Engineer: The target is a phytanoyl-CoA dioxygenase family protein from Alphaproteobacteria, possibly just one domain of it: MADKDLRENFERDGYVFPLEIMTAEEARACRKRLEDLEAGAHPPLKRPLNEYLRGTAHYLSMLAADLSQDSRILGAVEQLLGPDLLVWSCEFFIKEAGSTRMISWHQDLTYWGLGEEAEEVTAWLALSRSDQASGCMKFVPGSHQNMIVPHRDTFNANNLLSRGQEIAVEVHEEEAVAVELEPGQLSLHHGRIFHGSGANASGDRRIGVAIRYITPRVRQQVGEKDYAMLVRGVDEYGHFHLIAPPARDFGVYEQELFERVYASQLNVFAQGVDPKIPLYASNRADS

The starting minibinder is: SREEERDRRDRRELYLAQYRARFLFMAIEDDSASPEERELFKKLIKRIAELLERIYKRRKEAES

Predicted structure:
């Protein structure tokens, strides 16, 4: 895809897909590596496997780190964010065959504390067929031009999983596009785009890898300095502690690094956990 | 000014609430969140919405 077309489409729509990143054979090999890991092809773990794979997969999984650094993915992301790239998070999204789980309409940046104008792009790589039958994502074209809107429990009374996470404004679902990807294809989407996904009514798992790229200008707005992986260019801002990719799948060093990062993140989390702390008391200071 | 101080306080609270929601959202996404974690997430989303509305209203008024 020509660079001019990629950037123009992304600016207009808030997403681009499909991008041809790897062959179906390469994607099958990636899927096998993931499924072998799930089947126990790793050293002993202190925590359930899923806790390592939600947002921090690239610390521990060579598969996740390799994909986060894949030159074909980075080449596309660079066209949108420029030459200096950090990976802020990487996770595997798995929707099992027959799962009724769905994700209501939302904007990703609502949940991250990076600020609504954070320079962020999510790359979502399909490791299985992702279509409407298997619960693919849907994007609302141009919706990234909105600010982060309030999210509340509205409209979706028929799905209990979505009740506490709905966008507070009316979403024109008739304008949404289904993000249909074959194994090895990629979508890119903006952190403010309205998106969701439906149930997996198919006979196979729907498997994707979400890699969240940011520029070094982005920062966590409160708390201790968080962590990121520099994958292209240089970081002249120093807003994040930089981590190296894993040398082994779930090795002793990698698991120890994870525990240090997790402890640091819990310290920030704990600053607001107790309802009696001043941040909750600020509800009474308005009007 | 007083208005600037209120805005900084609201933004700090917003960003902390969003940061906390990040970790709860991930636990909800992989279906491992406890009932207490789900309840906290709902409270944080409601508070985030209130703070966003307050901040945006202030911004809109400053533009007029």
């Amino acid at each position: 895809m020509a660079d001019k077309d990629l950037r123009e489409n992304f600016e207009r729509d808030g997403y681009v897909f499909p991008l041809e990143i790897m062959t179906a054979e390469e994607a099958r090999a990636c899927r096998k590596r993931l499924e072998d890991l799930e089947a126990g092809a790793h050293p002993p773990l202190k925590r359930p496997l899923n806790e390592y794979l939600r947002g921090t997969a690239h610390y521990l999984s060579m598969l996740a780190a390799d994909l986060s650094q894949d030159s074909r993915i980075l080449g596309a992301v660079e066209q949108l964010l420029g030459p200096d790239l950090l990976v802020w998070s990487c996770e595997f999204f798995i929707k099992e065959a027959g799962s009724t789980r769905m994700i209501s309409w939302h904007q990703d940046l609502t949940y991250w504390g990076l600020g609504e104008e954070a320079e962020e792009v999510t790359a979502w790589l399909a490791l299985s067929r992702s279509d409407q039958a298997s619960g693919c994502m849907k994007f609302v074209p141009g919706s990234h031009q909105n600010m982060i809107v309030p999210h509340r429990d509205t409209f979706n009374a028929n799905n209990l999983l979505s009740r506490g996470q709905e966008i507070a404004v009316e979403v024109h679902e008739e304008e949404a596009v289904a993000v249909e990807l074959e194994p090895g294809q990629l979508s890119l989407h903006h952190g403010r785009i309205f998106h969701g996904s439906g149930a997996n009514a198919s006979g196979d798992r729907r498997i994707g890898v979400a890699i969240r790229y940011i520029t070094p200008r982005v920062r966590q707005q409160v708390g201790e300095k968080d962590y990121a992986m520099l994958v292209r260019g240089v970081d002249e801002y120093g807003h994040f502690h930089l981590i190296a990719p894993p040398a082994r799948d779930f090795g002793v060093y990698e698991q120890e690094l994870f525990e240090r990062v997790y402890a640091s993140q819990l310290n920030v989390f704990a600053q607001g956990v107790d309802p009696k702390i001043p941040l909750y008391a600020s509800n009474r200071a308005d009007s | 000014s007083r208005e600037e101080e209120r805005d900084r306080r609201d933004r700090r609270e917003l960003y902390l609430a969003q940061y906390r929601a990040r970790f709860l959202f991930m636990a909800i996404e992989d279906d491992s969140a406890s009932p207490e974690e789900r309840e906290l997430f709902k409270k944080l989303i409601k508070r985030i919405a209130e703070l966003l509305e307050r901040i945006y209203k202030r911004r809109k008024e400053a533009e007029s």

Analyst: All structures and binding effects here are computed rather than measured.

Engineer: The first step changes the binder by Arg20His+Leu40Phe+Arg47Gln. Arg20 lies against target Phe269 and Val273, Leu40 grazes Phe269, and Arg47 has no steady partner. Is this deleterious to binding?

Analyst: Yes, severely, by prediction, and no reliable pose emerges. Histidine may lack arginine's reach across that hydrophobic patch, though any of the swaps could be responsible.

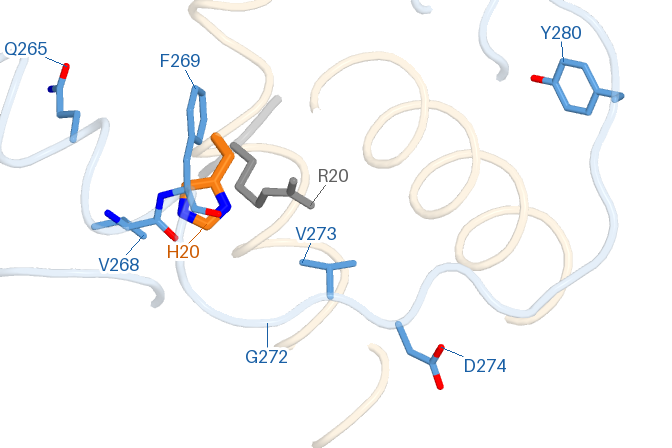
Arg20His near target Phe269 and Val273, with the old side chain gray, the new one orange and target residues blue. Here and below, any dashes link polar atoms that lie close in one sampled model; the discussion ignores those that don't recur across predictions.

Engineer: In the first helix, Tyr15 touches target Gln221 and Val222, Phe25 target Tyr111, and Met26 target Arg54. Does binding get worse or better with Tyr15Ala+Phe25Arg+Met26Tyr?

Analyst: Worse, the predictions say. Arg25 forms a salt bridge with target Glu91 and Tyr26 adds target Gly55, but the pose shifts and binder Arg22 loses its backbone hydrogen bond to target Tyr111. Removing the Tyr15 ring may loosen the helix's seating.

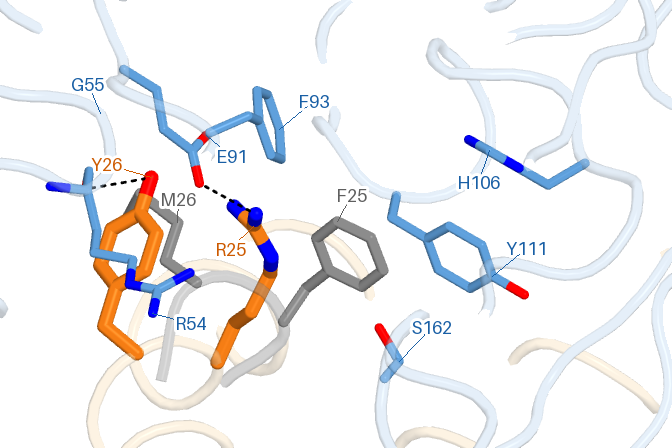
Phe25Arg and Met26Tyr near target Arg54, Glu91 and Tyr111.

Engineer: Tyr19 meets target Gln220 and Val268, Arg47 is free, and Arg59 pairs with target Glu116. Is binding preserved with Tyr19His+Arg47Glu+Arg59Met?

Analyst: No, predicted binding is reduced. The binder sits differently, with His19 at target residues 242 to 244, Glu47 hydrogen-bonded to target Tyr253, and Met59 unpartnered. Losing the salt bridge may help dislodge it.

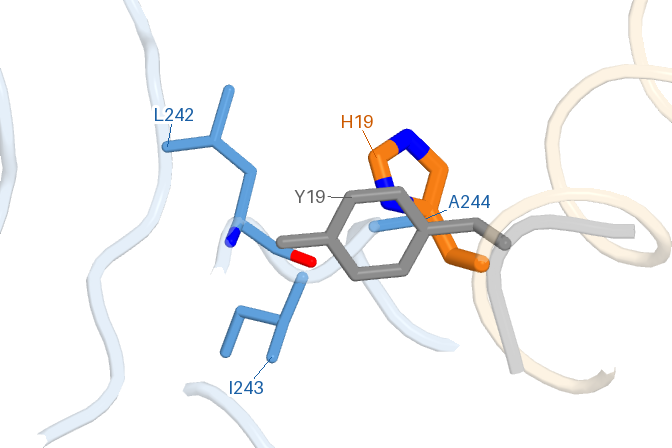
Tyr19His near target Leu242, Ile243 and Ala244, with the old binder laid onto the new pose.

Engineer: Leu16 contacts target Val222 and Gln271, Leu40 brushes target Phe269, and Leu52 rests on target Pro150. Is Leu16Lys+Leu40Val+Leu52Glu worth pursuing?

Analyst: No, it is predicted to bind far worse, with no dependable placement. Putting charges on two largely nonpolar contacts is a plausible cause.

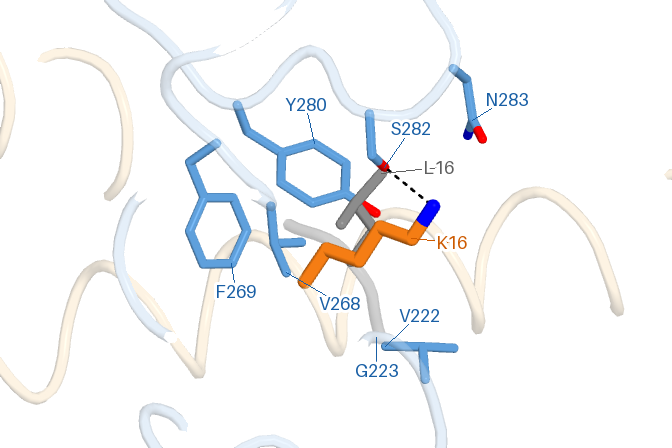
Leu16Lys near target Val222 and Val268.

Engineer: Suppose we introduce Arg20Lys+Phe25Lys+Ala27Ser. Arg20 covers target Phe269 and Val273, Phe25 touches target Tyr111, and Ala27 skims target Arg54. What happens?

Analyst: Binding would probably weaken. Lys20 keeps Phe269 and trades Val273 for a hydrogen bond to the target's Gln271 backbone, while the other two keep their neighbors. Binder Phe23 loses Phe269, so hydrophobic packing may suffer.

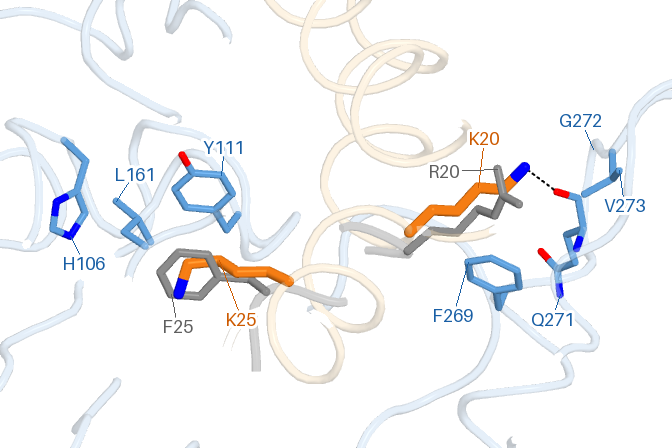
Arg20Lys and Phe25Lys near target Tyr111, Phe269 and Gln271.

Engineer: What does Tyr15Ala+Tyr19Val+Arg54Leu do to affinity? The tyrosines cover target residues 220 to 222 and Val268; the binder's own Arg54 has no stable contact.

Analyst: It sharply reduces predicted affinity, leaving no credible pose. Removing two neighboring rings together may strip too much surface from this patch.

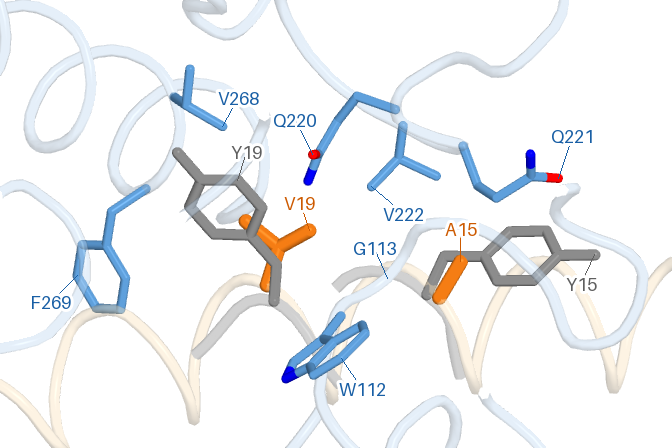
Tyr15Ala and Tyr19Val near target Gln220, Val222 and Val268.

Engineer: Glu29 touches target Ile103 and bonds through its backbone to target Arg101. Ile48 grazes target Thr110, and binder Arg54 is free. Is Glu29Ala+Ile48His+Arg54Asp deleterious?

Analyst: Yes, heavily so in the prediction, which finds no settled complex. These few contacts don't readily explain it; the binder's own fold might be disturbed.

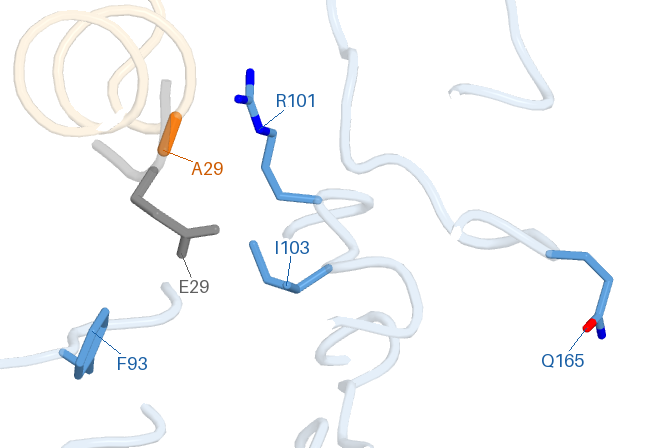
Glu29Ala near target Arg101 and Ile103.

Engineer: Is binding worse or better with Phe25Arg+Met26Tyr+Glu37Gln? Phe25 touches target Tyr111, Met26 target Arg54, and Glu37 nothing consistently.

Analyst: Better, most likely, so this becomes the reference. Arg25 keeps Tyr111 and adds target His106 and a salt bridge to target Glu166. Tyr26 adds target Tyr280, and Gln37 reaches target Ile277. The longer reach seems to widen the interface. Step two shared the first two swaps, so keeping Tyr15, adding Gln37, or both appear to matter.

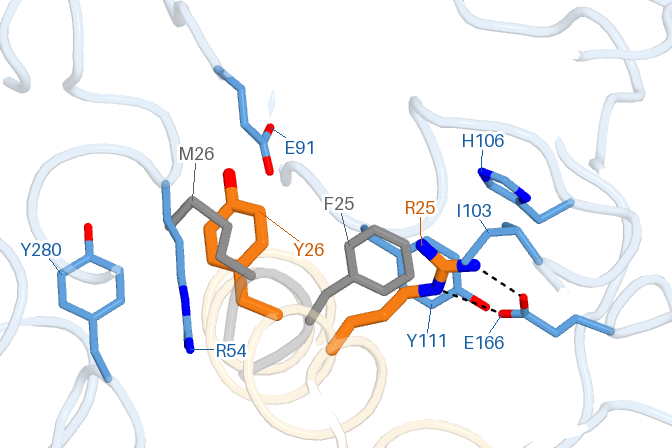
Phe25Arg and Met26Tyr near target His106, Tyr111, Glu166 and Tyr280.

Engineer: Does binding survive Arg22Ala+Leu24Val+Tyr56Lys on that reference? Arg22 engages target Trp88, Tyr111, Trp112 and Asp226. Leu24 touches target Phe269, and Tyr56 meets target Met147 and hydrogen-bonds to target Glu116 and Ile148.

Analyst: No, predicted binding falls steeply, and the pose is uncertain. Each helix probably loses an anchor that combines packing with polar bonds.

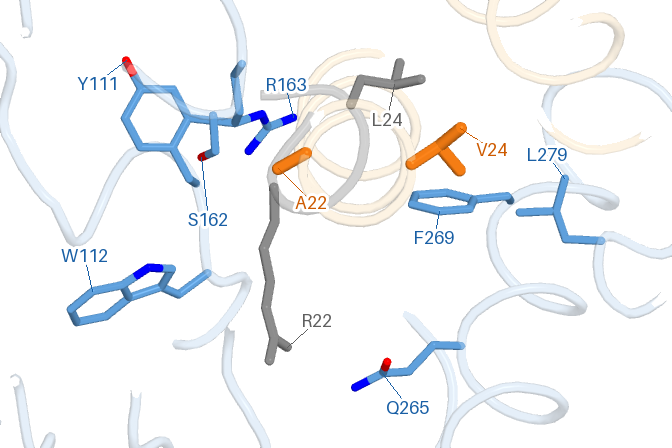
Arg22Ala and Leu24Val near target Tyr111, Trp112 and Phe269.

Engineer: Tyr19 contacts target Gln220, Gln265 and Val268. In the loop, Asp31 touches target Leu160, and Ser32 skims target residues 281 to 283. Is Tyr19Val+Asp31Glu+Ser32Val worth pursuing?

Analyst: Yes, it is predicted to bind better and becomes the reference. The pose shifts: Val19 meets target Phe269, Glu31 forms a salt bridge with target Arg101, and Val32 nestles against target Tyr280 and Ala281. Binder Tyr15 takes over Gln220, which may explain why valine is tolerated here, whereas step six removed both rings. The credit remains shared.

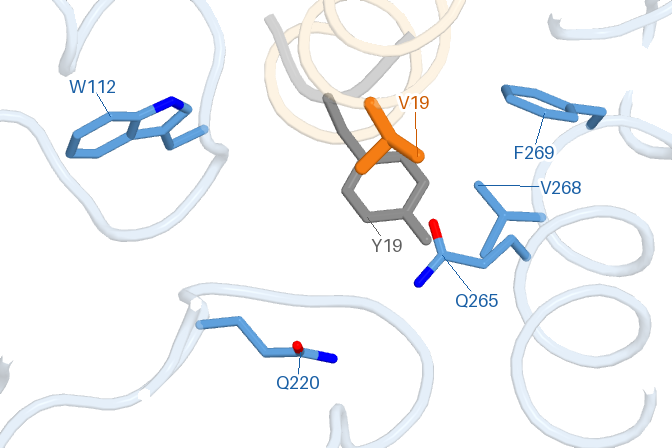
Tyr19Val near target Gln220, Val268 and Phe269.

Engineer: Now Leu16 touches target Val268, Arg20 spans target Phe269 and Val273, and Ser34 is free. What would Leu16Ile+Arg20Tyr+Ser34His do?

Analyst: Binding would probably weaken greatly, and no trustworthy pose remains. A rigid ring may fit less well than flexible arginine, though that swap isn't isolated.

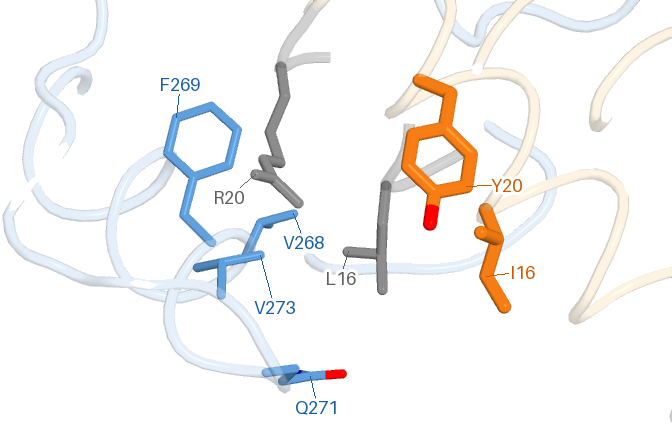
Leu16Ile and Arg20Tyr near target Val268, Phe269 and Val273, with the variant laid onto the earlier design's pose.

Engineer: Arg12 touches target Val222, and Glu63 has no lasting partner. Arg25 hydrogen-bonds to target His106 and contacts target Tyr111 and Leu161. How does Arg12Glu+Arg25Lys+Glu63Ala affect affinity?

Analyst: It lowers predicted affinity a great deal. Glu12 still touches Val222, but Lys25 keeps only Tyr111. Arginine's broad, flat tip probably bridges this site better, though the charge reversal at 12 may also hurt.

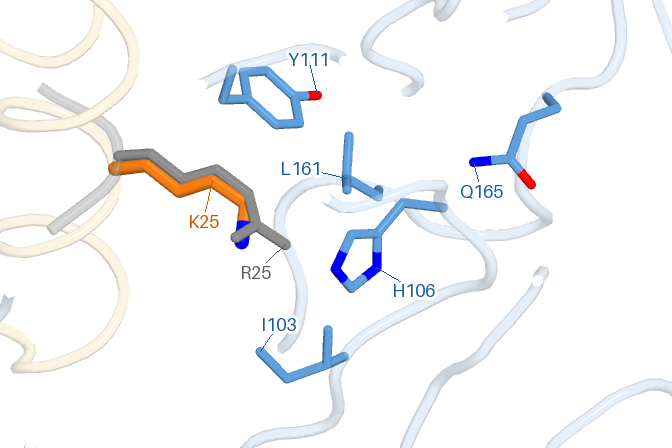
Arg25Lys near target His106, Tyr111 and Leu161.

Engineer: Gln18, Ala21 and Ile45 all touch target Tyr111. Gln18 also meets target Gly113 and bonds to the target's Thr110 backbone, while Ile45 reaches target His151 and Gln165. Is Gln18Val+Ala21Trp+Ile45Ser harmful?

Analyst: Yes, it is predicted to be. Val18 and Trp21 touch only Tyr111, Ser45 makes just a backbone hydrogen bond to Gln165, and the pose shifts. Valine cannot replace glutamine's side-chain bond, and serine likely leaves a gap.

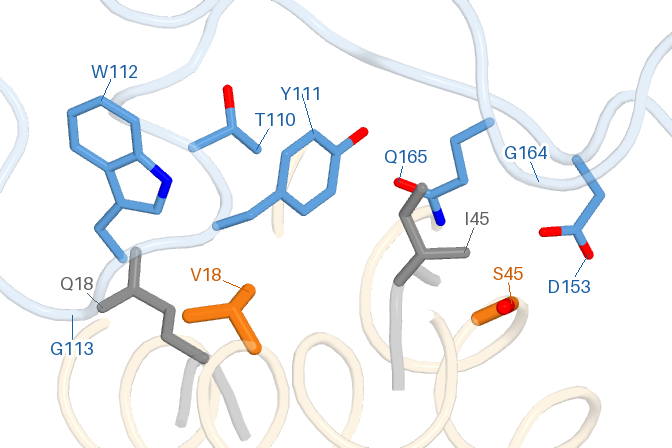
Gln18Val and Ile45Ser near target Thr110, Tyr111 and Gln165.

Engineer: Ala21 touches target Tyr111, and Tyr26 target Arg54 and Tyr280. Arg38 bonds to the target's Leu160 backbone, close to the like charge of target Arg163. Is Ala21Val+Tyr26Val+Arg38Tyr worse or better?

Analyst: Much worse, most likely. Both valines keep their partners, but Tyr38 loses the bond and only grazes target Phe155. Binder Arg22 also leaves Tyr111. Those losses and the smaller surface at 26 may outweigh any relief of repulsion.

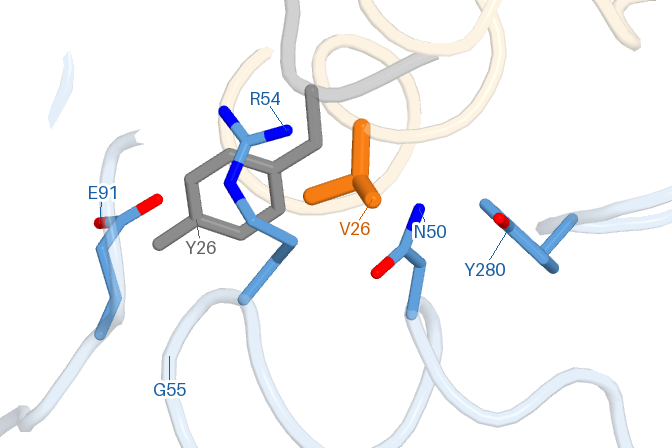
Tyr26Val near target Arg54 and Tyr280.

Engineer: Is binding preserved with Arg11Val+Tyr26Phe+Ile45Met? Arg11 pairs with target Glu116 and touches target Gln221. Tyr26 contacts target Arg54 and Tyr280, and Ile45 target Tyr111, His151 and Gln165.

Analyst: No, the predicted loss is large. Phe26 keeps its partners and adds target Gly55, but Val11 touches only target Val222, and Met45 loses Gln165. Binder Gln18 also loses packing, so the missing salt bridge may loosen the first helix.

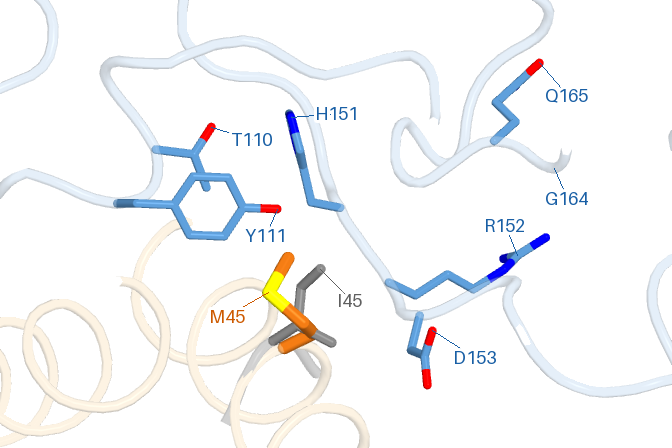
Ile45Met near target Tyr111, His151 and Gln165.

Engineer: Is Arg11Thr+Arg25Lys+Ile45Met worth pursuing? Arg11 holds target Glu116, Arg25 bonds to target His106, and Ile45 lies among target Tyr111, His151 and Gln165.

Analyst: No, it is expected to bind worse. Thr11 has no steady contact, Lys25 keeps Tyr111 and target Leu161 but loses His106, and Met45 retains only Tyr111. All three thin the interface, so each may contribute.

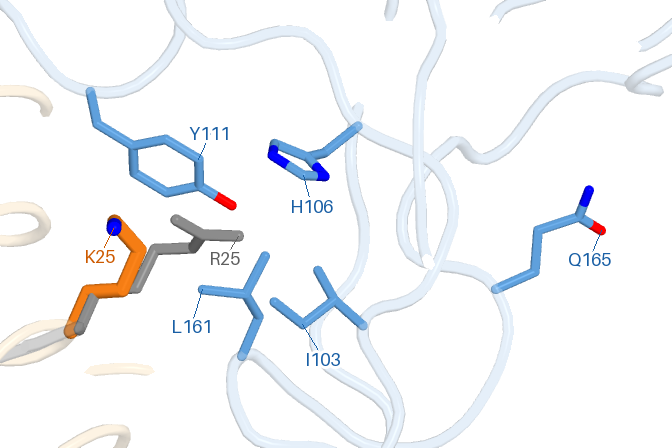
Arg25Lys near target His106, Tyr111 and Leu161.

Engineer: Which design is best overall?

Analyst: The reference from step ten, carrying Tyr19Val+Phe25Arg+Met26Tyr+Asp31Glu+Ser32Val+Glu37Gln, has a confidently modelled interface and is predicted to bind far better than the start: SREEERDRRDRRELYLAQVRARFLRYAIEDEVASPEQRELFKKLIKRIAELLERIYKRRKEAES

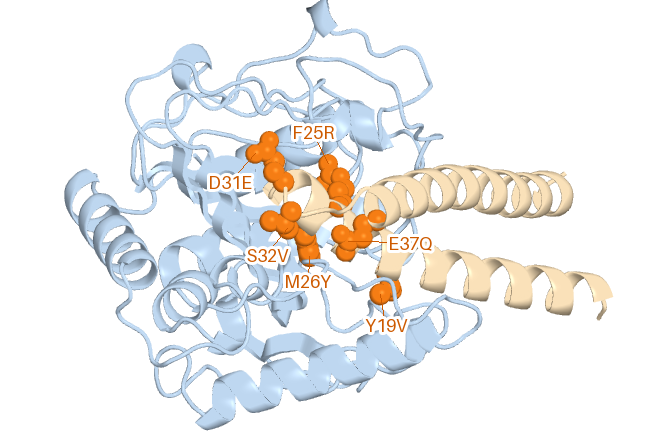
The whole final complex, with the target pale blue, the binder pale orange and side chains that differ from the start as orange spheres.

Engineer: What does this target want from a binder?

Analyst: Swaps came in groups, so individual preferences are inferences. The predictions favor surrounding target Tyr111 with binder Gln18 for a hydrogen bond, small Ala21, branched Ile45, and arginines at 22 and 25 that also reach target Trp112 and His106.

Along the first helix, they favor aromatic Tyr15 at target Gln220 and Val222, with Leu16, Val19 and long Arg20 over target Val268 and Phe269. Tyr26 and nonpolar Val32 cover target Tyr280, whose backbone bonds to neutral Gln37. On the second helix, Leu52 and Tyr56 supply packing at target Ile148. Opposite charges complete the edges: binder Arg11 and Arg59 at target Glu116, and binder Glu31 at target Arg101.

The predictions argue against shrinking Tyr15, Arg22 or Ile45, replacing Arg20, putting lysine at 25, charging the leucine contacts, or giving up the salt bridges to target Glu116.